# Designing a minibinder against HslJ

A loop methionine, flanked by a tryptophan and a histidine, marked the site on our target, the heat shock protein HslJ from Marinilabiliaceae. Beside it lay strands bearing tyrosine and leucine, and an acidic turn. All structures and binding outcomes described here were computed, not measured.

The target sequence: MRNKAVYAIILTLALSSCATLQRHQTESQPDILSGSWEMRQWMHSDDLESDFPRGVPVLEINSNRNEVSGFNGCNRLNGRFRFDRDASSLQFFALQTTKMFCLSVAENDFSRIMTLVDRYRVTDKELYLLQGDELLMVFQRKTINGGPQ

The starting 66-residue binder: MSEPPFLDPDQRRRMRQYQRAIKEIKEAAKRGDVEEARRILERMEKAGASPVILERFRSIIRSLER

Folding the sequences together gives this model.
């Protein structure tokens, strides 16, 4: 009772070596722009609690996918961005939100100001969103258990 | 060795000025005082607010007029 050989294997495929020619496909580290960011200040008002009674805006930024998601004070948002670290430029685009109704939340002003952003500054702790030299919004990096992501 | 400041103190001061200006414009418009709202806009223009920021102020005033 012996099985023979299935060594008729094959052969294999000489699998493509194309993948080995592209050795630099995913080597970049995420920019420090990546992370979870909670609003601390914005140009529209000095009273965030009144502007956002359900919680301040939060942006989740993924610099490797050029994707942004988060919370606009009422609804979830999703979109894309482009940025250039050497030029300190950043623009959001393709922004979409869910459509819950929230009374007395400044989400429309937040959405409009998001579209004005064309520059940024970032540190380990703070994200500054600007139009030209004008500071529009300040966010602080959120830290979760296990450190920043 | 400290890092150079990313924001100059004038940028934060201007943002606070814009917050106050928007609050004052909204209060003036609540009273129907369009002339006061325009004076606030002129003050911000003389203070050197950028064209984009001035257009935000004009948009707020326009939305509050009848």
């Amino acid at each position: 009772m012996r099985n023979k050989a299935v060594y008729a294997i094959i052969l294999t495929l000489a699998l493509s070596s194309c993948a080995t020619l592209q050795r630099h496909q995913t080597e970049s580290q995420p920019d420090i722009l990546s992370g979870s960011w909670e609003m601390r200040q914005w140009m529209h008002s000095d009273d965030l609690e009144s502007d956002f009674p359900r919680g301040v805006p939060v942006l989740e930024i993924n610099s490797n996918r050029n994707e942004v998601s988060g919370f606009n004070g009422c609804n979830r948002l999703n979109g894309r961005f482009r940025f250039d670290r050497d030029a300190s430029s950043l623009q959001f685009f393709a922004l979409q939100t869910t459509k819950m109704f929230c009374l007395s939340v400044a989400e429309n002003d937040f959405s409009r100001i998001m579209t004005l952003v064309d520059r940024y500054r970032v540190t380990d702790k703070e994200l500054y969103l600007l139009q030209g030299d004008e500071l529009l919004m300040v966010f602080q990096r959120k830290t979760i258990n296990g450190g920043p992501q | 060795m400290s890092e150079p400041p990313f924001l100059d103190p004038d940028q934060r001061r201007r943002m606070r000025q814009y917050q106050r200006a928007i609050k004052e414009i909204k209060e003036a418009a609540k009273r129907g005082d369009v002339e006061e709202a325009r004076r606030i806009l002129e003050r911000m223009e003389k203070a050197g607010a950028s064209p984009v920021i001035l257009e935000r102020f004009r948009s707020i005033i326009r939305s509050l007029e009848r």

The binder met the site mainly through its first and third helices. A script chose the replacements, and each mutant was compared with the parent sequence, meaning the best design up to that point.

## 1. Position 12

We began with tryptophan in place of Arg12, a first-helix residue that hydrogen-bonded to the target's Tyr128. The modelled interaction got stronger, and this mutant became the parent sequence. The indole lay against the target's Gln41, Tyr128, Leu135 and Val138, suggesting that this largely nonpolar patch gained more from being covered than from the hydrogen bond.

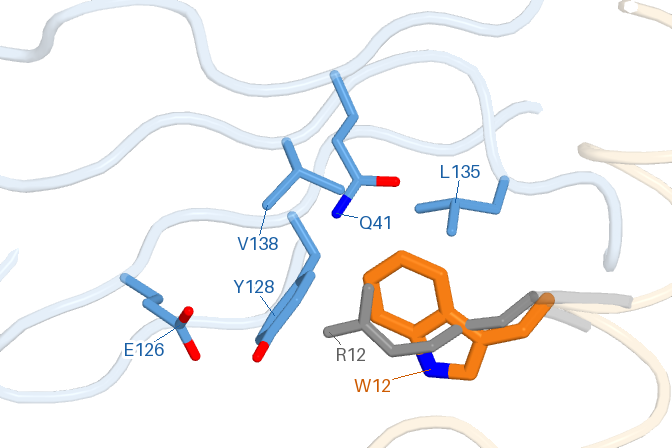
Tryptophan (orange) in place of Arg12 (gray), with the target's Gln41, Tyr128, Leu135 and Val138 in blue. Throughout, dashed lines are the polar contacts of just the one model drawn; only those that persist from model to model count as bonds in the text.

## 2. Positions 11 and 14

Next came leucine in place of Gln11 and glutamine in place of Arg14. Gln11 had hydrogen-bonded to the backbone of the target's Asp133, and Arg14 had formed a salt bridge with the target's Glu134. The mutant fell far behind in the prediction. Both new side chains reached the target's Leu135, but those polar links were gone. The acidic turn probably needed them, although the two losses could not be separated.

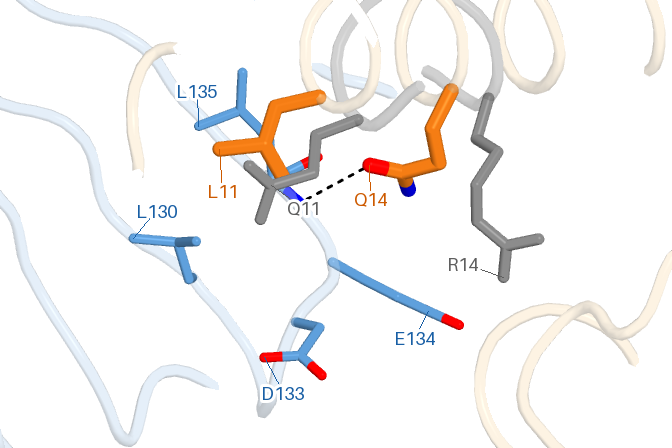
Leucine in place of Gln11 and glutamine in place of Arg14, near the target's Asp133, Glu134 and Leu135.

## 3. Position 15

This mutant had phenylalanine in place of Met15, which sat mid-helix against the target's Gln41, Trp42, Met43 and Leu135. It was predicted to be deleterious. The ring kept those neighbors and added Leu136, but the binder's Trp12 lost the target's Tyr128 and Val138. The rigid bulk may have disturbed the tryptophan's fit.

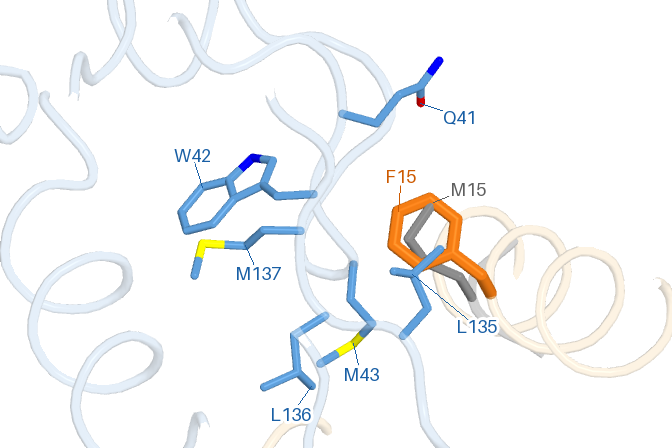
Phenylalanine in place of Met15, among the target's Gln41, Trp42, Met43, Leu135 and Leu136.

## 4. Position 53

On the third helix, leucine went in place of Ile53, which rested on the target's Met43. The modelled interaction got weaker. Leucine still met Met43, but the binder's Lys26 lost its hydrogen bond to the target's His44, and its Arg56 left the target's Arg112. Moving the side-chain branch may have shifted how the helices sat.

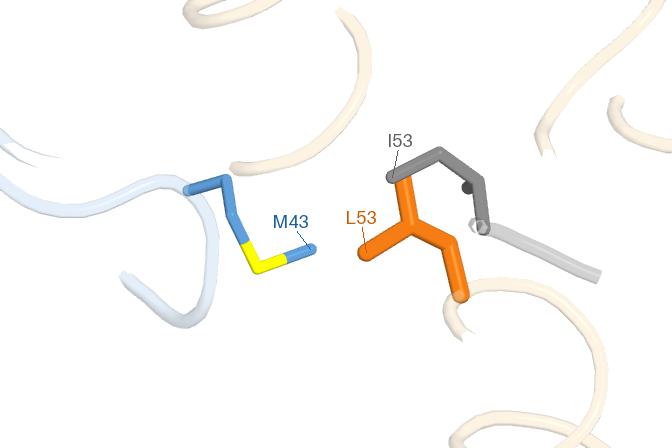
Leucine in place of Ile53, beside the target's Met43.

## 5. Position 53

Tyrosine in place of Ile53 put an aromatic ring at that same contact with the target's Met43. It was predicted to be neutral, and isoleucine stayed. Tyrosine retained Met43 and hydrogen-bonded to the target's Leu135 backbone, while the binder's Tyr18 lost the target's Glu134. Gains and losses may have cancelled.

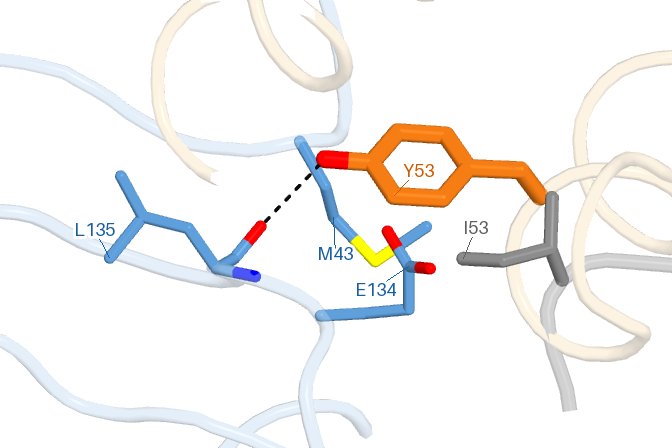
Tyrosine in place of Ile53, with the target's Met43, Glu134 and Leu135.

## 6. Position 18

Here serine stood in place of Tyr18, whose side chain had leaned on and hydrogen-bonded to the target's Glu134. This was expected to reduce affinity. Serine only grazed the target's Met43. It had a hydroxyl too, but presumably lacked the reach and surface of the ring.

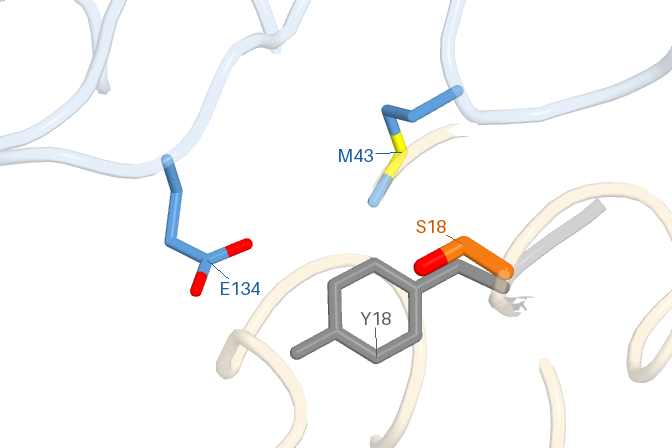
Serine in place of Tyr18, near the target's Met43 and Glu134.

## 7. Positions 53 and 55

Methionine went in place of both Ile53, against the target's Met43, and Glu55, which just brushed the target's Arg112. The modelled interaction got much weaker. The methionines touched those same partners, while the binder's Arg56 lost Arg112. Removing an acid near these arginines may have hurt, as may the more flexible chain at 53, but neither was tested alone.

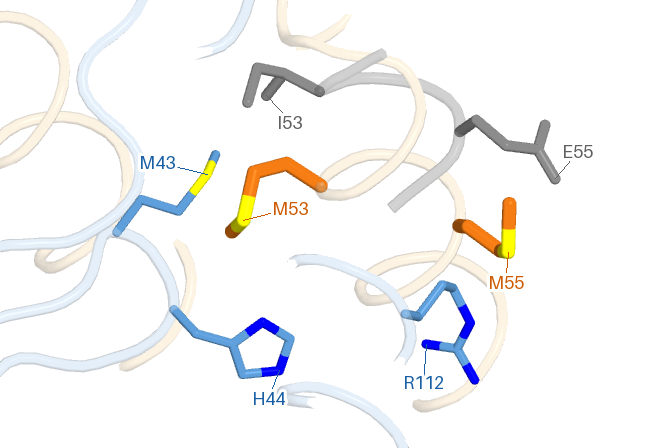
Methionine in place of Ile53 and Glu55, with the target's Met43, His44 and Arg112.

## 8. Position 15

We then saw leucine in place of Met15, the residue spanning the target's Gln41, Trp42, Met43 and Leu135. The mutant came out about level in the prediction and was not kept. Leucine touched only Met43 and Leu135, which suggested that these were the contacts that mattered and that a medium-sized aliphatic chain could supply them.

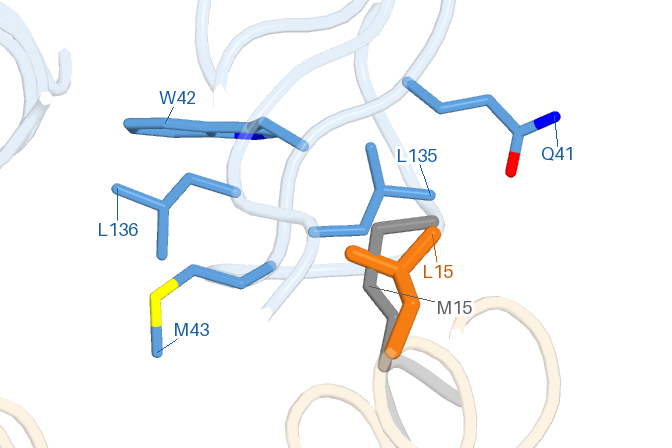
Leucine in place of Met15, with the target's Gln41, Trp42, Met43 and Leu135.

## 9. Position 22

Farther along the first helix came asparagine in place of Ile22, which lay against the target's His44. The replacement was predicted to be deleterious. Asparagine kept that contact and hydrogen-bonded to the His44 backbone, but the binder's Lys26 lost its own bond there. The exchange probably did not repay the loss of a nonpolar side chain that suits helices better.

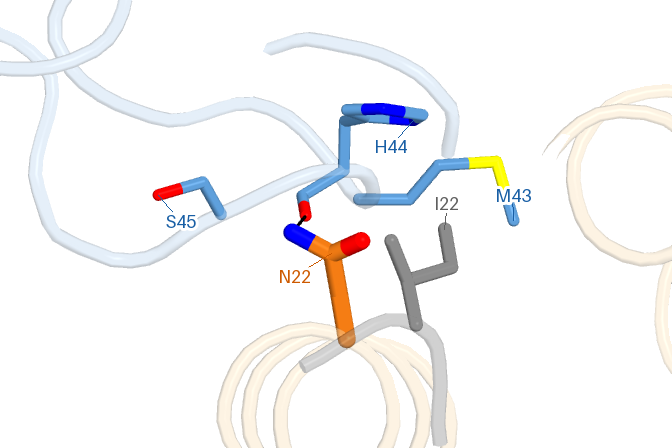
Asparagine in place of Ile22, beside the target's Met43, His44 and Ser45.

## 10. Positions 15 and 18

This mutant combined alanine in place of Met15 with serine in place of Tyr18. Between them, the old residues had covered the target's Gln41 to Met43, Glu134 and Leu135. It came out far behind in the prediction. No reliable binding arrangement emerged, so new contacts could not be read. Shrinking both side chains plausibly hollowed out the middle of the interface.

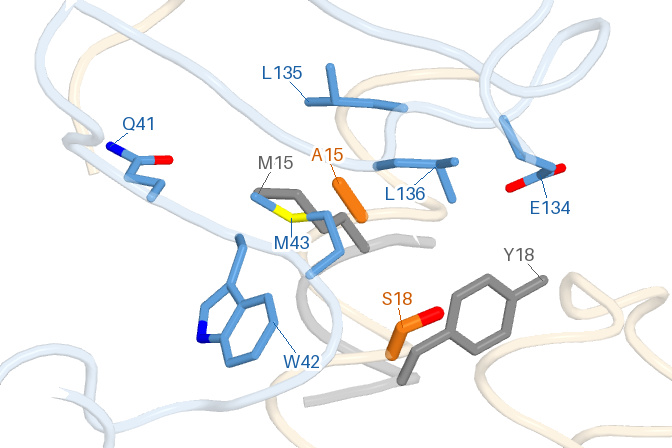
Alanine in place of Met15 and serine in place of Tyr18, with the target's Met43, Glu134 and Leu135.

## 11. Positions 7 and 19

Phenylalanine in place of Leu7 was paired with aspartate in place of Gln19. Leu7, in a loop, had touched the target's Tyr128 and Leu135. Gln19 had hydrogen-bonded to the target's backbone at Trp42 and Ser45, and lay against Asp46. The pair was expected to reduce affinity sharply, and the binder's placement became uncertain. Aspartate's side chain cannot donate hydrogen bonds and could have repelled Asp46, though phenylalanine may also have contributed.

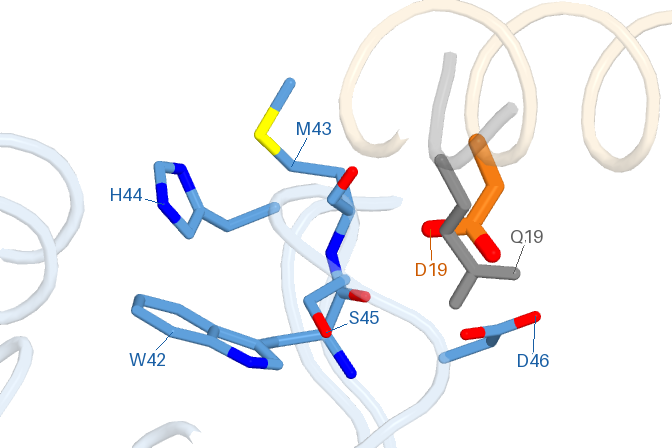
Aspartate in place of Gln19, overlaid on the parent's pose beside the target's Trp42, Ser45 and Asp46.

## 12. Positions 11 and 15

Next were phenylalanine in place of Gln11, bonded to the target's Asp133 backbone, and isoleucine in place of Met15, which touched the target's Met43 and Leu135 among others. The modelled interaction got far weaker, with no trustworthy docked structure. Losing the hydrogen bond or fitting a beta-branched side chain at 15 could each have been responsible.

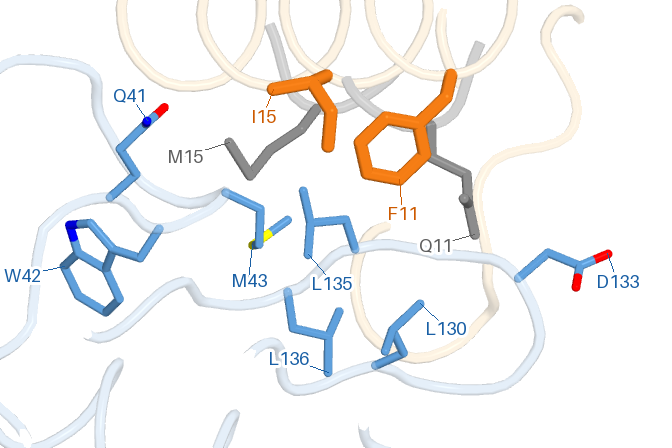
Phenylalanine in place of Gln11 and isoleucine in place of Met15, overlaid on the parent's pose near the target's Met43, Asp133 and Leu135.

## 13. Positions 26 and 49

This mutant carried tyrosine in place of Lys26, which had hydrogen-bonded to the target's His44, and methionine in place of Ala49, a loop residue with no lasting target contact. The pair was predicted to be beneficial, and both replacements entered the parent sequence.

Tyrosine only skimmed the target's His44 and Asp109. Methionine settled against the target's Glu134, which gained a backbone hydrogen bond with the binder's Ser50 and lost its bond with the binder's Tyr18. The binder's Met15 also left the target's Gln41 and Trp42. A better-seated loop could explain the gain, but neither replacement was isolated.

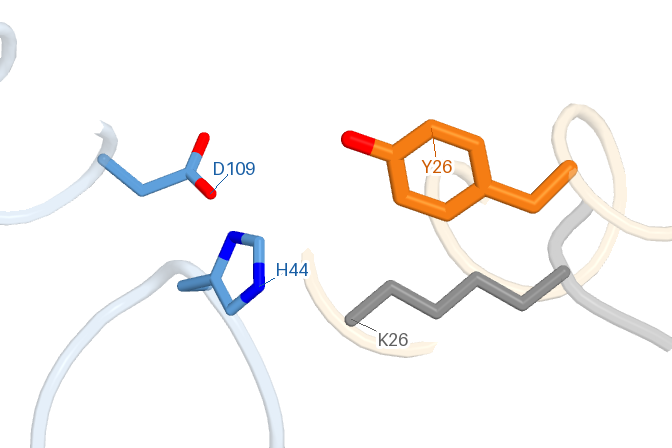
Tyrosine in place of Lys26, near the target's His44 and Asp109.

## 14. Position 6

Aspartate went in place of Phe6, a loop residue that by now had no consistent target contact. The mutant came out behind in the prediction. Aspartate reached the target's Arg121, but the binder's Trp12 lost the target's Gln41, and its Met49 and Ser50 lost their new links to the target's Glu134. A tug at this edge may have unsettled more useful contacts.

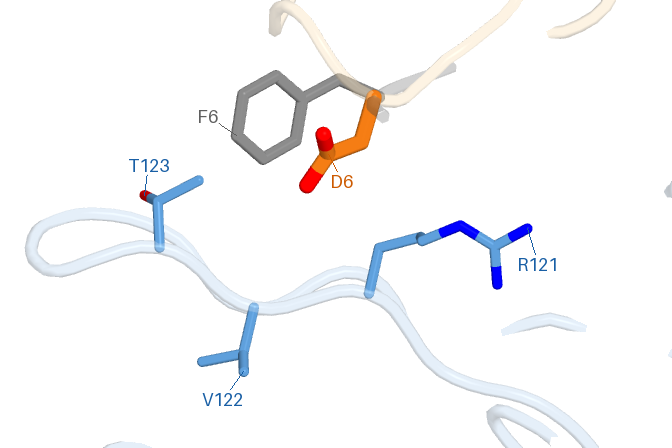
Aspartate in place of Phe6, beside the target's Arg121 and Thr123.

## 15. Position 15

Phenylalanine in place of Met15 returned, now tested on the new parent sequence, where the methionine touched the target's Met43 and Leu135. It was predicted to be strongly deleterious. The ring again spread across the target's Gln41, Trp42 and Leu136 as well. Meanwhile the binder's Trp12, Arg14 and Met49 lost the target's Val138, Asp133 and Glu134, respectively. The extra bulk seemed once more to displace other contacts.

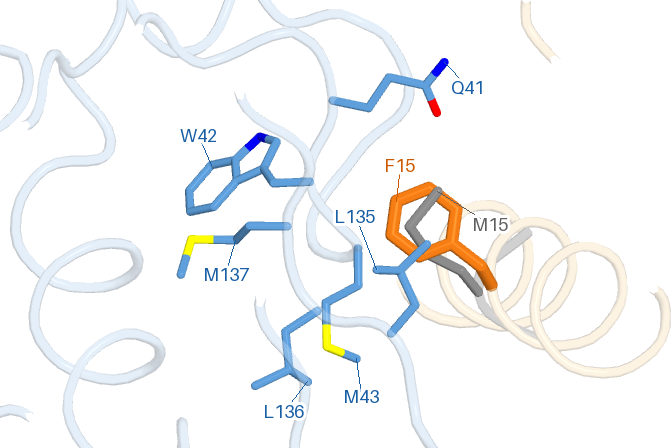
Phenylalanine in place of Met15, with the target's Gln41, Trp42, Met43, Leu135 and Leu136.

## 16. Position 45

Arginine in place of Glu45 reversed a charge on the binder's second helix, at a position with no stable target contact. It was expected to reduce affinity, and glutamate stayed. Arginine found no partner either, yet the binder's Trp12, Arg14 and Met49 lost the target's Gln41, Asp133 and Glu134, respectively. The contacts did not explain how the effect travelled that far.

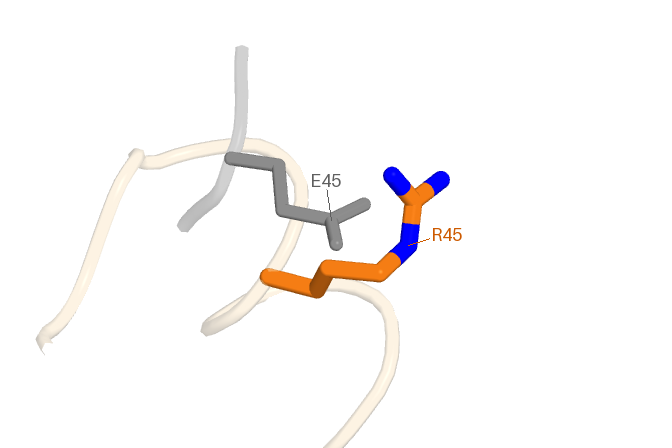
Arginine in place of Glu45, with no target residue close enough to show.

## What HslJ asked of a binder

The best design was mutant 13, with tryptophan in place of Arg12, tyrosine in place of Lys26 and methionine in place of Ala49. It came out far ahead of the start in the prediction, with a confidently modelled interface.

The final sequence: MSEPPFLDPDQWRRMRQYQRAIKEIYEAAKRGDVEEARRILERMEKAGMSPVILERFRSIIRSLER

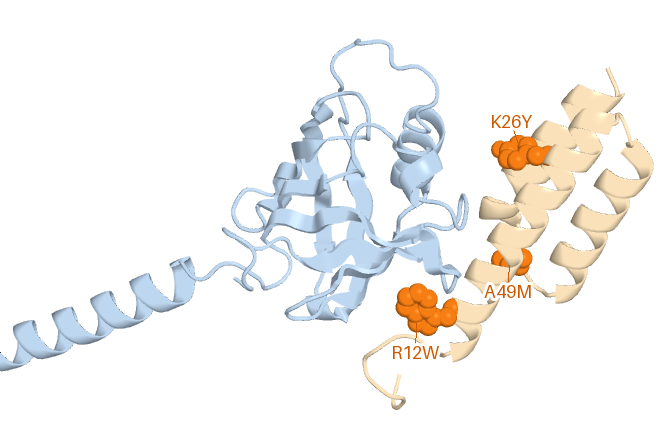
The final complex, with the target pale blue, the binder pale orange and the replaced side chains as orange spheres.

The predictions favored tryptophan at binder position 12, covering the target's Tyr128, Leu135 and Val138. Around the target's Met43 they favored methionine or leucine at 15, tyrosine at 18, and isoleucine or tyrosine at 53, with isoleucine at 22 against the target's neighboring His44. The binder's Tyr26 and Met49 were favored as a pair. Evidence from double mutants also supported keeping the binder's hydrogen-bond donors: Gln11 and Arg14 at the target's acidic turn, and Gln19 along the backbone of the methionine loop.

The predictions disfavored phenylalanine at 15, serine at 18, asparagine at 22, leucine at 53, and the charge changes tried at 6 and 45. A replacement that added contacts of its own often came out behind when the binder gave up contacts elsewhere.